The target is TOM20 from Pentapetalae, a plant-specific subunit of the mitochondrial import receptor. Its binding site is a mostly helical surface with short loops, and the binder is a 119-residue nanobody.

Target sequence: MDLQQNDFDHLLLYEHARKTAEAGYAKNPLDADNLTRWGGALLELSQFQTLPEAKKMIEDAVSKLEEALVVNPKKHGTLWSLGKAHTSQAFLIPDCDEAKVYFDKGAEYFQQAVDEVRSLFG

Starting nanobody: QVQLVESGGGLVQAGGSLRLSCAASGSISSTNRMGWYRQAPGKQRELVAAIVLGYGTYYADSVKGRFTISRDNAKNTVYLQMNSLKPGDTAVYYCNLRSMDGPEFYDYWGQGTQVTVSS

Computed backbone of the complex, before any changes:
Amino acid sequence: MDLQQNDFDHLLLYEHARKTAEAGYAKNPLDADNLTRWGGALLELSQFQTLPEAKKMIEDAVSKLEEALVVNPKKHGTLWSLGKAHTSQAFLIPDCDEAKVYFDKGAEYFQQAVDEVRSLFG
Amino acid sequence: QVQLVESGGGLVQAGGSLRLSCAASGSISSTNRMGWYRQAPGKQRELVAAIVLGYGTYYADSVKGRFTISRDNAKNTVYLQMNSLKPGDTAVYYCNLRSMDGPEFYDYWGQGTQVTVSS
Repeated sequence: MDLQQNDFDHLLLYEHARKTAEAGYAKNPLDADNLTRWGGALLELSQFQTLPEAKKMIEDAVSKLEEALVVNPKKHGTLWSLGKAHTSQAFLIPDCDEAKVYFDKGAEYFQQAVDEVRSLFG
Repeated sequence: QVQLVESGGGLVQAGGSLRLSCAASGSISSTNRMGWYRQAPGKQRELVAAIVLGYGTYYADSVKGRFTISRDNAKNTVYLQMNSLKPGDTAVYYCNLRSMDGPEFYDYWGQGTQVTVSS
């Protein structure tokens, strides 16, 4: 088995996803699904970066996901990804009170995502 | 329940060294981040160093090159090697364990250990 090979395969997968989303954005910058995929790819890629670069990449992911919410504010996949992004920020934020704010924000996004899924069936 | 037991603090002359230890015990699900904070009299608590799972290490600018954080996974213990200590490093040092177990966010603190650096 080769754990380093598995990490490399994941890196290539997410780099491909990022490049595909960038090309899609050039064609249609108002595609909320594409913006969500872009933000998700950035979140996954952040785990392969040094700490300063990871912080920046997560911020970029949040920016893409927020842009997706401007286009479609009730998209549960986007809301879920924002939950994950803010939770990741909470582990990287030095100040404990600020970290809690990010975690609480993440929890709010997760709840909104759950609420949107429930409203589709009720 | 998680308990953090700190050791290694004390009085030391400027230029000296200390090694802080923090052992985590109890029902530990994960250790997403372990680190050290410090608080000097009249000042706000600040993050000194941390190890974040998946992202590596952090150091405050005031301690870079002098302090080294390390972790012994087998013992669930984090260390802070403090070299070239200055009077400005005088503070109570607190161990912190930050974790997420599924949807739950956990933030645990030690009781603190005094580090005093005399000139």

One part of the site lies between target Leu43 and Ile58, with a loop from Gln49 to Leu51. The other lies between Ser88 and Phe103, where hydrophobic Phe91 and Leu92 precede a loop from Ile93 to Asp95. Numbering is sequential along each chain and follows no antibody scheme.

Each candidate carries swaps chosen by a script and is built from, and compared with, the best design so far, called the reference. All structures and binding outcomes here are computed rather than measured.

## Candidate 1: positions 33 and 107

The binder swaps are arginine 33 to glutamate in CDR1 and aspartate 107 to leucine in CDR3. Arg33 rests against target Phe91 and hydrogen-bonds to the Ile93 backbone, while Asp107 grazes target Cys96.

The pair is computed to be unfavorable, and no reliable binding pose emerges. Glutamate cannot donate arginine's hydrogen bond, which may matter, but the effects of the two swaps cannot be separated.

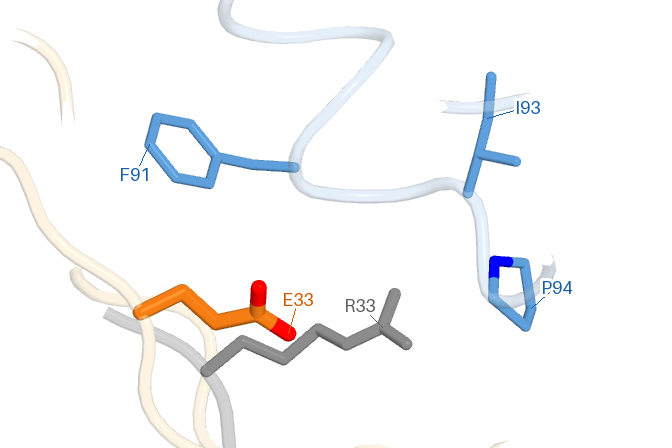
Arginine 33 to glutamate near target Phe91, Ile93 and Pro94, with the old side chain gray, the new one orange and target residues blue. The close-ups each come from a single predicted structure, whose polar contacts are dashed; some don't hold up in repeat predictions, and the text doesn't count them.

## Candidate 2: positions 32 and 33

CDR1 takes two swaps, asparagine 32 to aspartate and arginine 33 to serine. Both original residues lie against target Phe91, and Arg33 also bonds to the target backbone.

This candidate is inferior by the score, so the starting design remains the reference. Its placement is uncertain. Both candidates lacking Arg33 lose ground, which suggests that this long hydrogen-bond donor is useful, though neither tests it alone.

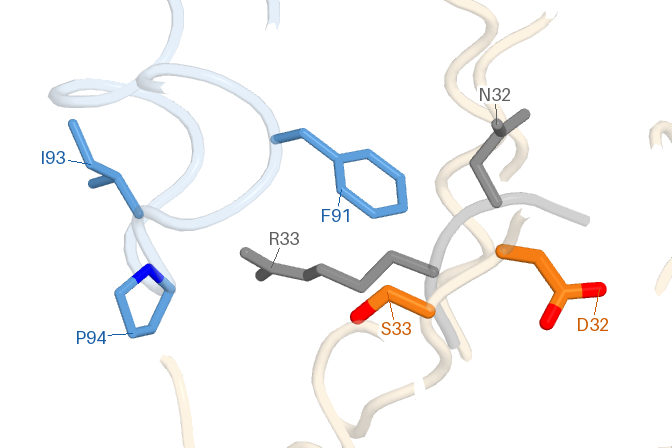
Asparagine 32 to aspartate and arginine 33 to serine, with target Phe91, Ile93 and Pro94.

## Candidate 3: positions 54 and 105

Glycine 54 to glutamate in CDR2 comes with phenylalanine 105 to methionine in CDR3. Gly54 just reaches target Gln47, and Phe105 sits against target Ala90, Phe91 and Phe103.

The modelled interface improves greatly, and this becomes the reference. Met105 keeps Phe91 and Phe103, leaves Ala90 and gains target Ala99 and Lys100. Glu54 still only grazes Gln47, and binder Tyr58 eases away from target Leu51. Flexible methionine may follow this hydrophobic surface better than a rigid ring, but the gain cannot be assigned to either swap alone.

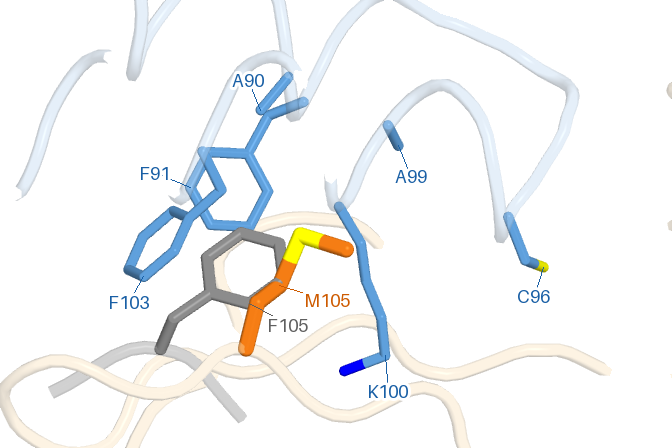
Phenylalanine 105 to methionine among target Ala90, Phe91, Ala99, Lys100 and Phe103.

## Candidate 4: positions 58 and 98

The swaps are tyrosine 58 to threonine in CDR2 and arginine 98 to glycine in CDR3. Tyr58 now only brushes target Leu51. Arg98 leans on target Phe91 and hydrogen-bonds to the backbone of Ala90, Ile93 and Pro94.

The combination is predicted to be severely damaging and gives no dependable pose. Arginine suits the exposed carbonyls at the end of a helix, and glycine has no side chain to reach them. That loss is a plausible cause, although the Tyr58 swap may contribute.

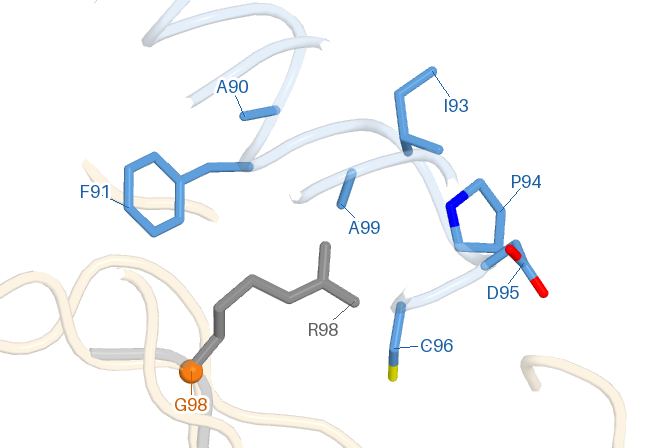
Arginine 98 to glycine, overlaid on the reference pose, with target Ala90, Phe91, Ile93 and Pro94.

## Candidate 5: position 56

The single swap is glycine 56 to proline in CDR2, where the glycine makes marginal contact with target Leu51.

The result is far inferior by the score, and the binder cannot be placed with confidence. Proline restricts the backbone and may not suit this particular version of the loop, but no contacts are available to explain the outcome.

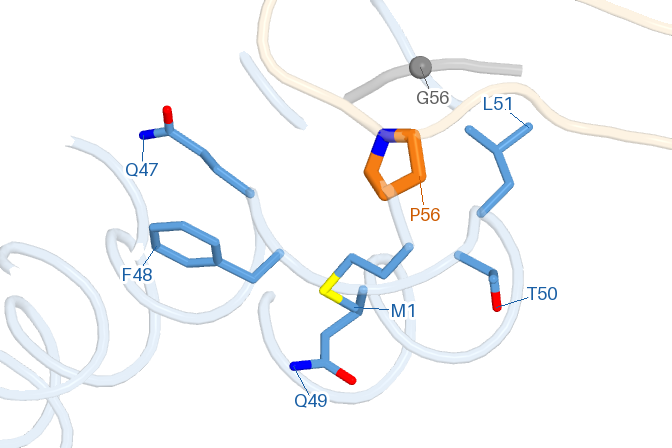
Glycine 56 to proline beside the target stretch from Gln47 to Leu51.

## Candidate 6: positions 32 and 107

Asparagine 32 to tyrosine in CDR1 is paired with aspartate 107 to asparagine in CDR3. In the reference, Asn32 contacts target Phe91 and Asp107 lies against target Cys96.

These swaps are computed to be strongly unfavorable, leaving no trustworthy pose. A bulky ring might crowd Phe91, or removing a charge might disturb CDR3. Neither possibility is tested separately.

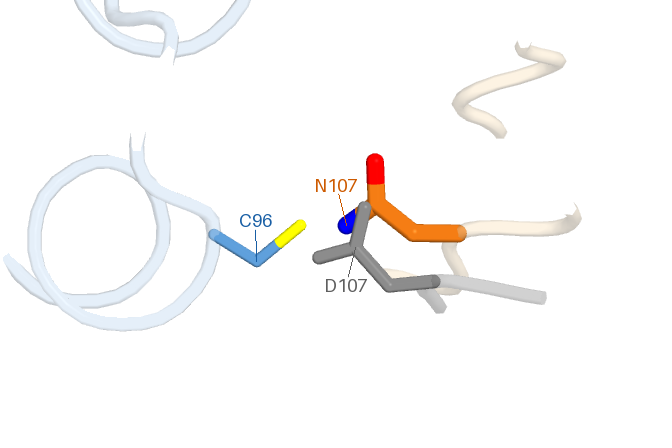
Aspartate 107 to asparagine next to target Cys96.

## Candidate 7: positions 55 and 105

This candidate combines tyrosine 55 to methionine in CDR2 with methionine 105 to tyrosine in CDR3. Tyr55 hydrogen-bonds to target Ser46 and Ser88 and nestles among Gln47, Leu51, Ala54, Ile58 and Leu92. Met105 touches target Phe91, Ala99, Lys100 and Phe103.

The modelled interface deteriorates sharply, and the pose becomes uncertain. Methionine at 55 lacks the ring and hydroxyl that link the two parts of the site, while tyrosine at 105 restores a rigid ring. Either change could be responsible.

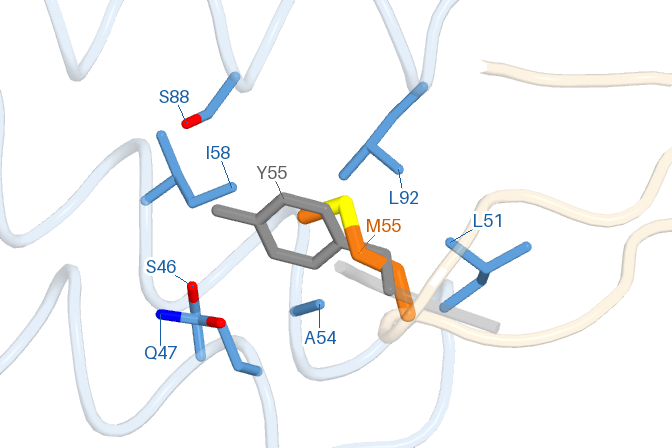
Tyrosine 55 to methionine among target Ser46, Gln47, Leu51, Ser88 and Leu92.

## Candidate 8: position 54

Glutamate 54 to glutamine removes a charge from CDR2 while keeping nearly the same shape. Glu54 only skims target Gln47.

The swap is predicted to be advantageous, and the reference now carries Gln54 and Met105. Gln54 touches Gln47 just as lightly. Elsewhere, binder Arg33 moves its backbone hydrogen bond from target Ile93 to Phe91, and binder Met100 gains contact with Phe91. A neutral amide may let the loop settle differently, though the local contacts do not explain the gain.

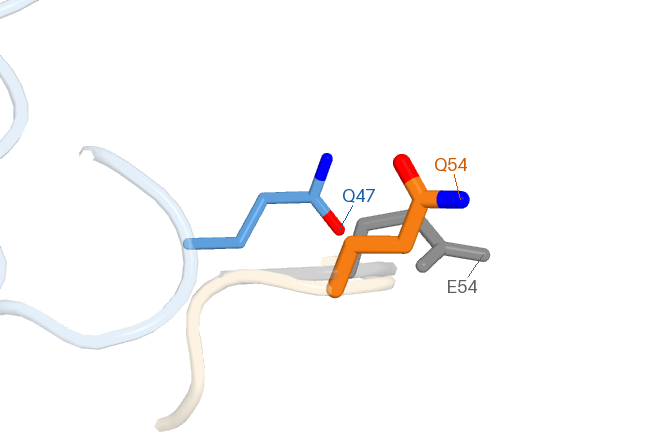
Glutamate 54 to glutamine beside target Gln47.

## Candidate 9: position 56

Glycine 56 to proline is tried again, now in a CDR2 containing Gln54. As before, Gly56 scarcely reaches target Leu51.

This time the candidate is superior by the score and becomes the reference. Pro56 settles against target Phe48 and Gln49. Binder Tyr55 gives up target Leu51 and Ile58, and binder Met100 loses Phe91. The proline ring probably supplies useful nonpolar surface. Since only position 54 distinguishes this design from candidate 5, the benefit appears to depend on that neighbor.

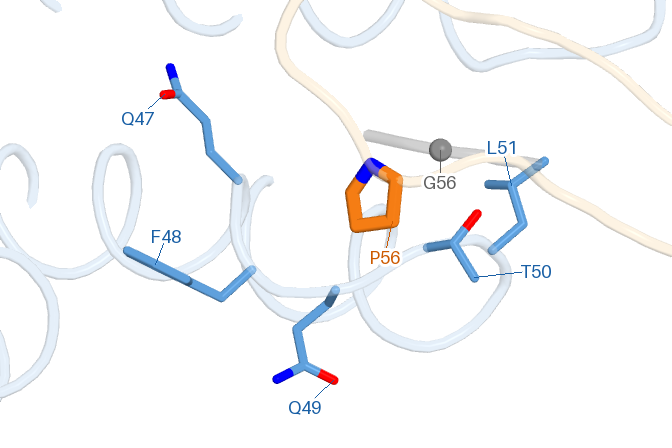
Glycine 56 to proline with target Gln47, Phe48, Gln49, Thr50 and Leu51.

## Candidate 10: position 55

The swap is tyrosine 55 to leucine in CDR2. Tyr55 now hydrogen-bonds to target Ser46 and also contacts Gln47, Ala54, Ser88 and Leu92.

Leucine is computed to be highly unfavorable, with no convincing pose. It is hydrophobic but shorter than tyrosine and has no hydroxyl, so nonpolar character alone seems insufficient for this pocket.

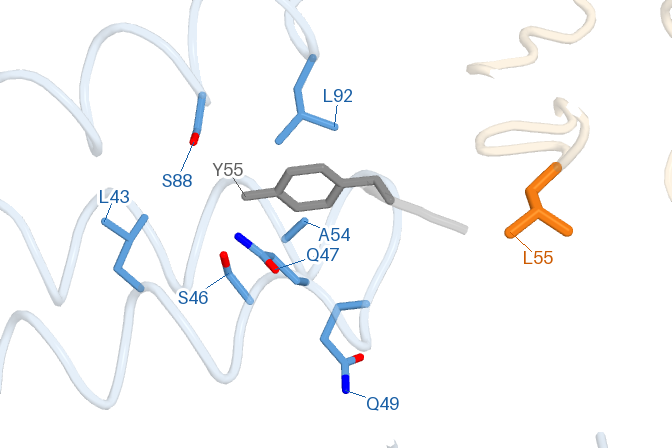
Tyrosine 55 to leucine, overlaid on the reference pose, with target Ser46, Gln47, Ala54, Ser88 and Leu92.

## Candidate 11: position 52

Valine 52 to tryptophan enlarges a CDR2 side chain that sits against target Phe91 and Leu92.

The modelled interface deteriorates markedly. Trp52 keeps both contacts and adds target Leu51, and binder Met100 regains Phe91. However, binder Asn32 loses Phe91, and the hydrogen bonds from Arg33 to the Phe91 backbone and from Tyr55 to target Ser46 disappear. The large ring probably pushes its neighbors out of position, costing more than its added contact provides.

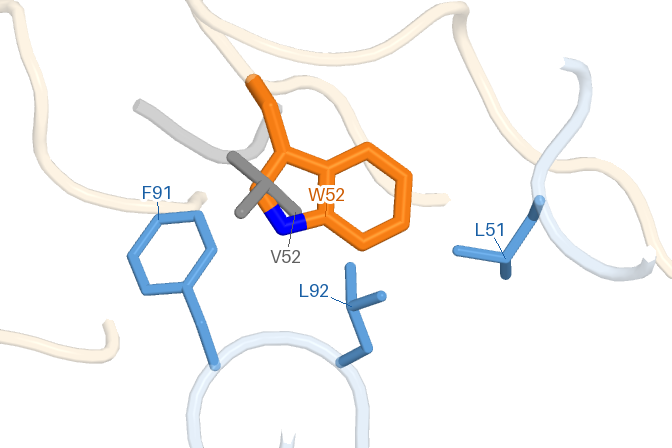
Valine 52 to tryptophan near target Leu51, Phe91 and Leu92.

## Candidate 12: position 58

Tyrosine 58 to alanine trims a CDR2 side chain to a methyl group. In the current reference, Tyr58 rests on target Leu51.

The swap is predicted to be very damaging, and no reliable pose is found. The ring may be needed to cover Leu51 or to support CDR2. This also cautions against blaming candidate 4 entirely on the loss of Arg98.

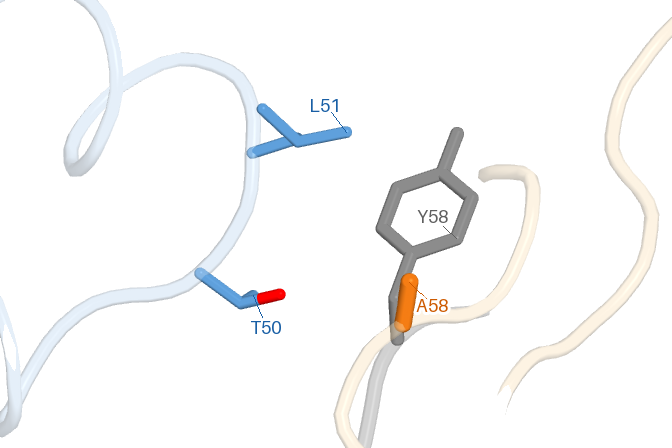
Tyrosine 58 to alanine, overlaid on the reference pose, beside target Thr50 and Leu51.

## Candidate 13: position 104

The swap is glutamate 104 to leucine in CDR3, where Glu104 forms a salt bridge with target Lys100.

Leucine is predicted to be tolerated, with essentially no change, and the reference keeps Glu104. The salt bridge is gone, Leu104 brushes target Phe103, and binder Met100 picks up Phe91. The charge pair may contribute little, as is common on protein surfaces, or the new contacts may offset its loss.

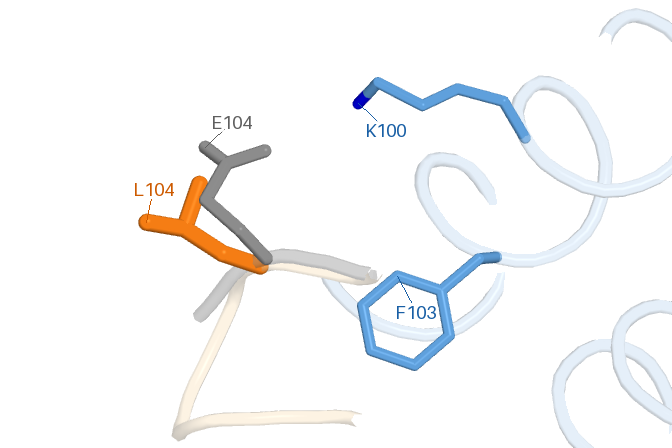
Glutamate 104 to leucine near target Lys100 and Phe103.

## Candidate 14: position 55

Tyrosine 55 to proline puts a second proline beside Pro56 in CDR2. It replaces the side chain that bonds to target Ser46 and reaches across to Ser88 and Leu92.

By the score, this candidate is far inferior, and its placement is unresolved. Proline probably leaves the pocket largely empty, and consecutive prolines may also distort the loop.

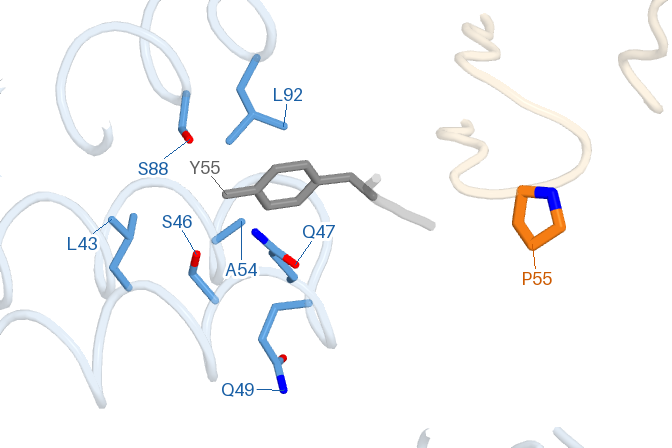
Tyrosine 55 to proline, overlaid on the reference pose, among target Ser46, Gln47, Ala54, Ser88 and Leu92.

## Candidate 15: position 57

Threonine 57 to serine removes one methyl group from CDR2. Thr57 has only a glancing contact with target Thr50.

The swap is computed to be strongly unfavorable. Ser57 makes no consistent target contact. Binder Pro56 loses target Phe48 and Gln49, and Tyr55 loses target Ser88, although Met100 gains Phe91. Branched threonine likely holds the loop in a shape that presents its neighbors to the target.

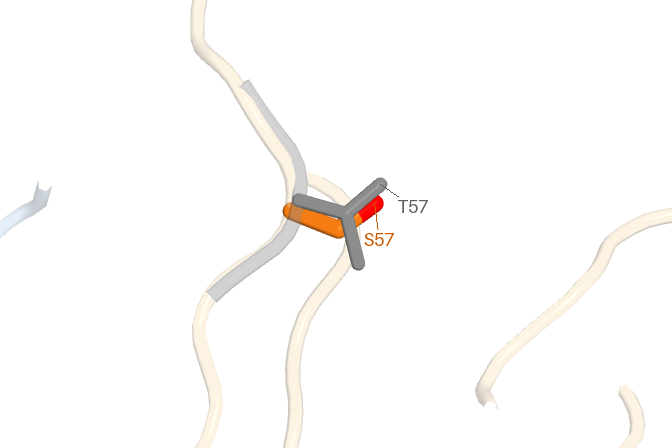
Threonine 57 to serine, with no target residue near enough to be drawn.

## Candidate 16: positions 98 and 107

CDR3 receives arginine 98 to lysine and aspartate 107 to serine. Arg98 contacts target Phe91 and bonds to the backbone of Ala90, Ile93 and Pro94, while Asp107 touches target Cys96.

The modelled interface deteriorates severely, and the binder has no dependable placement. Lysine keeps the charge but lacks arginine's broad, flat array of donors, so hydrogen-bond geometry may be what counts. The Asp107 swap could also be responsible.

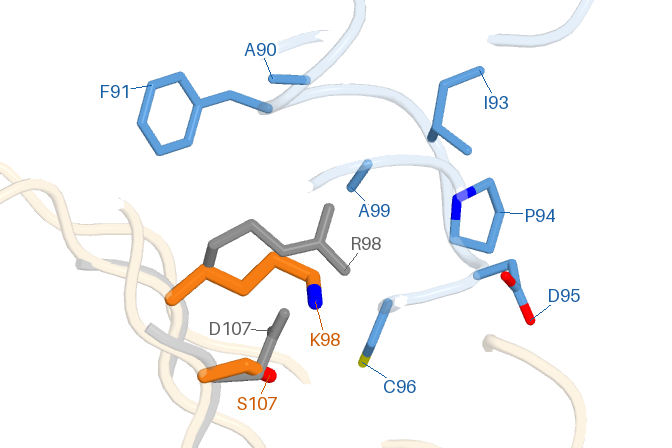
Arginine 98 to lysine and aspartate 107 to serine, overlaid on the reference pose, with target Ala90, Phe91, Ile93, Pro94 and Cys96.

## Candidate 17: position 55

Tyrosine 55 to serine keeps a hydroxyl in CDR2 on a much shorter side chain. Tyr55 bonds to target Ser46 and lies among Gln47, Ala54, Ser88 and Leu92.

Serine is predicted to be highly damaging and yields no credible pose. Its hydroxyl probably falls short of Ser46, and little remains to fill the pocket. Together with the other replacements here, this suggests a need for tyrosine's combination of reach, flat surface and polar tip.

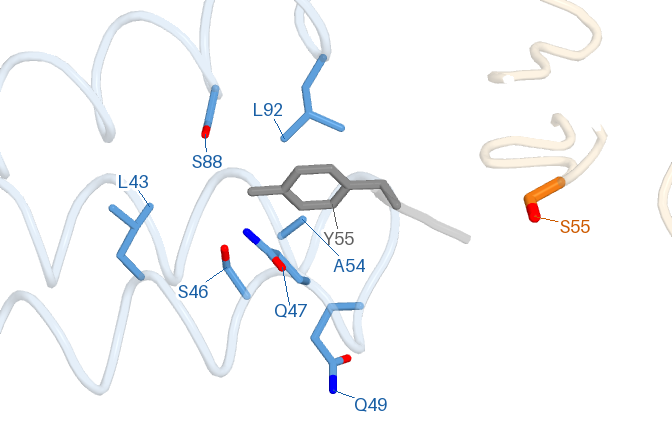
Tyrosine 55 to serine, overlaid on the reference pose, near target Ser46, Gln47, Ala54, Ser88 and Leu92.

## The resulting design

The best design overall is candidate 9. Relative to the start, it carries glycine 54 to glutamine, glycine 56 to proline and phenylalanine 105 to methionine. It is far superior to the starting nanobody by the score, and its interface is predicted with confidence.

Final sequence: QVQLVESGGGLVQAGGSLRLSCAASGSISSTNRMGWYRQAPGKQRELVAAIVLQYPTYYADSVKGRFTISRDNAKNTVYLQMNSLKPGDTAVYYCNLRSMDGPEMYDYWGQGTQVTVSS

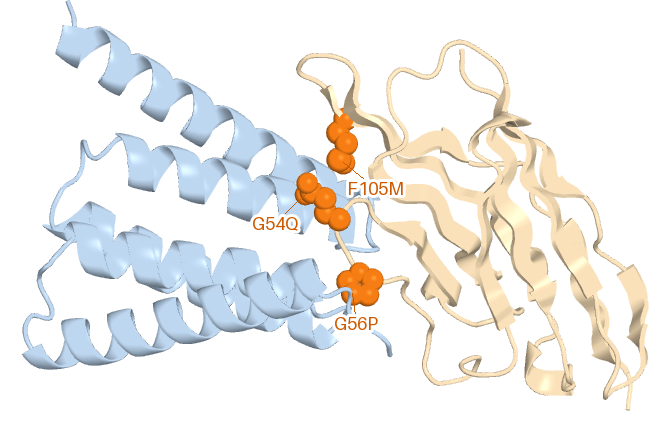
The whole final complex, with the target pale blue, the binder pale orange and the side chains that differ from the start as orange spheres.

## What this target wants from a binder

The predictions favor a binder that surrounds target Phe91 and offers hydrogen bonds to the nearby backbone. Binder Asn32, Arg33, Val52, Arg98 and Met105 all contact Phe91, and both arginines donate to the backbone. Keeping these arginines and a flexible hydrophobic residue at 105 looks prudent, although the evidence comes from paired swaps. The same caveat covers Asp107, which joins framework Trp109 against target Cys96. Framework Tyr37 and Leu47 meet target Pro94, but no framework position is tested.

The clearest preferences lie in CDR2. The models favor compact valine at 52, tyrosine at 55 to bridge the two parts of the site, threonine at 57, and tyrosine at 58 over target Leu51. Glutamine is preferred to glutamate at 54, and proline at 56 helps alongside the former but hurts alongside the latter. In CDR3, position 104 appears more permissive, accepting leucine in place of its salt bridge.

The predictions argue against replacing Tyr55, putting a bulky ring at 52, or trimming Thr57 or Tyr58. Even binder residues with very little target contact, such as those at 54 and 57, can change the modelled interface substantially.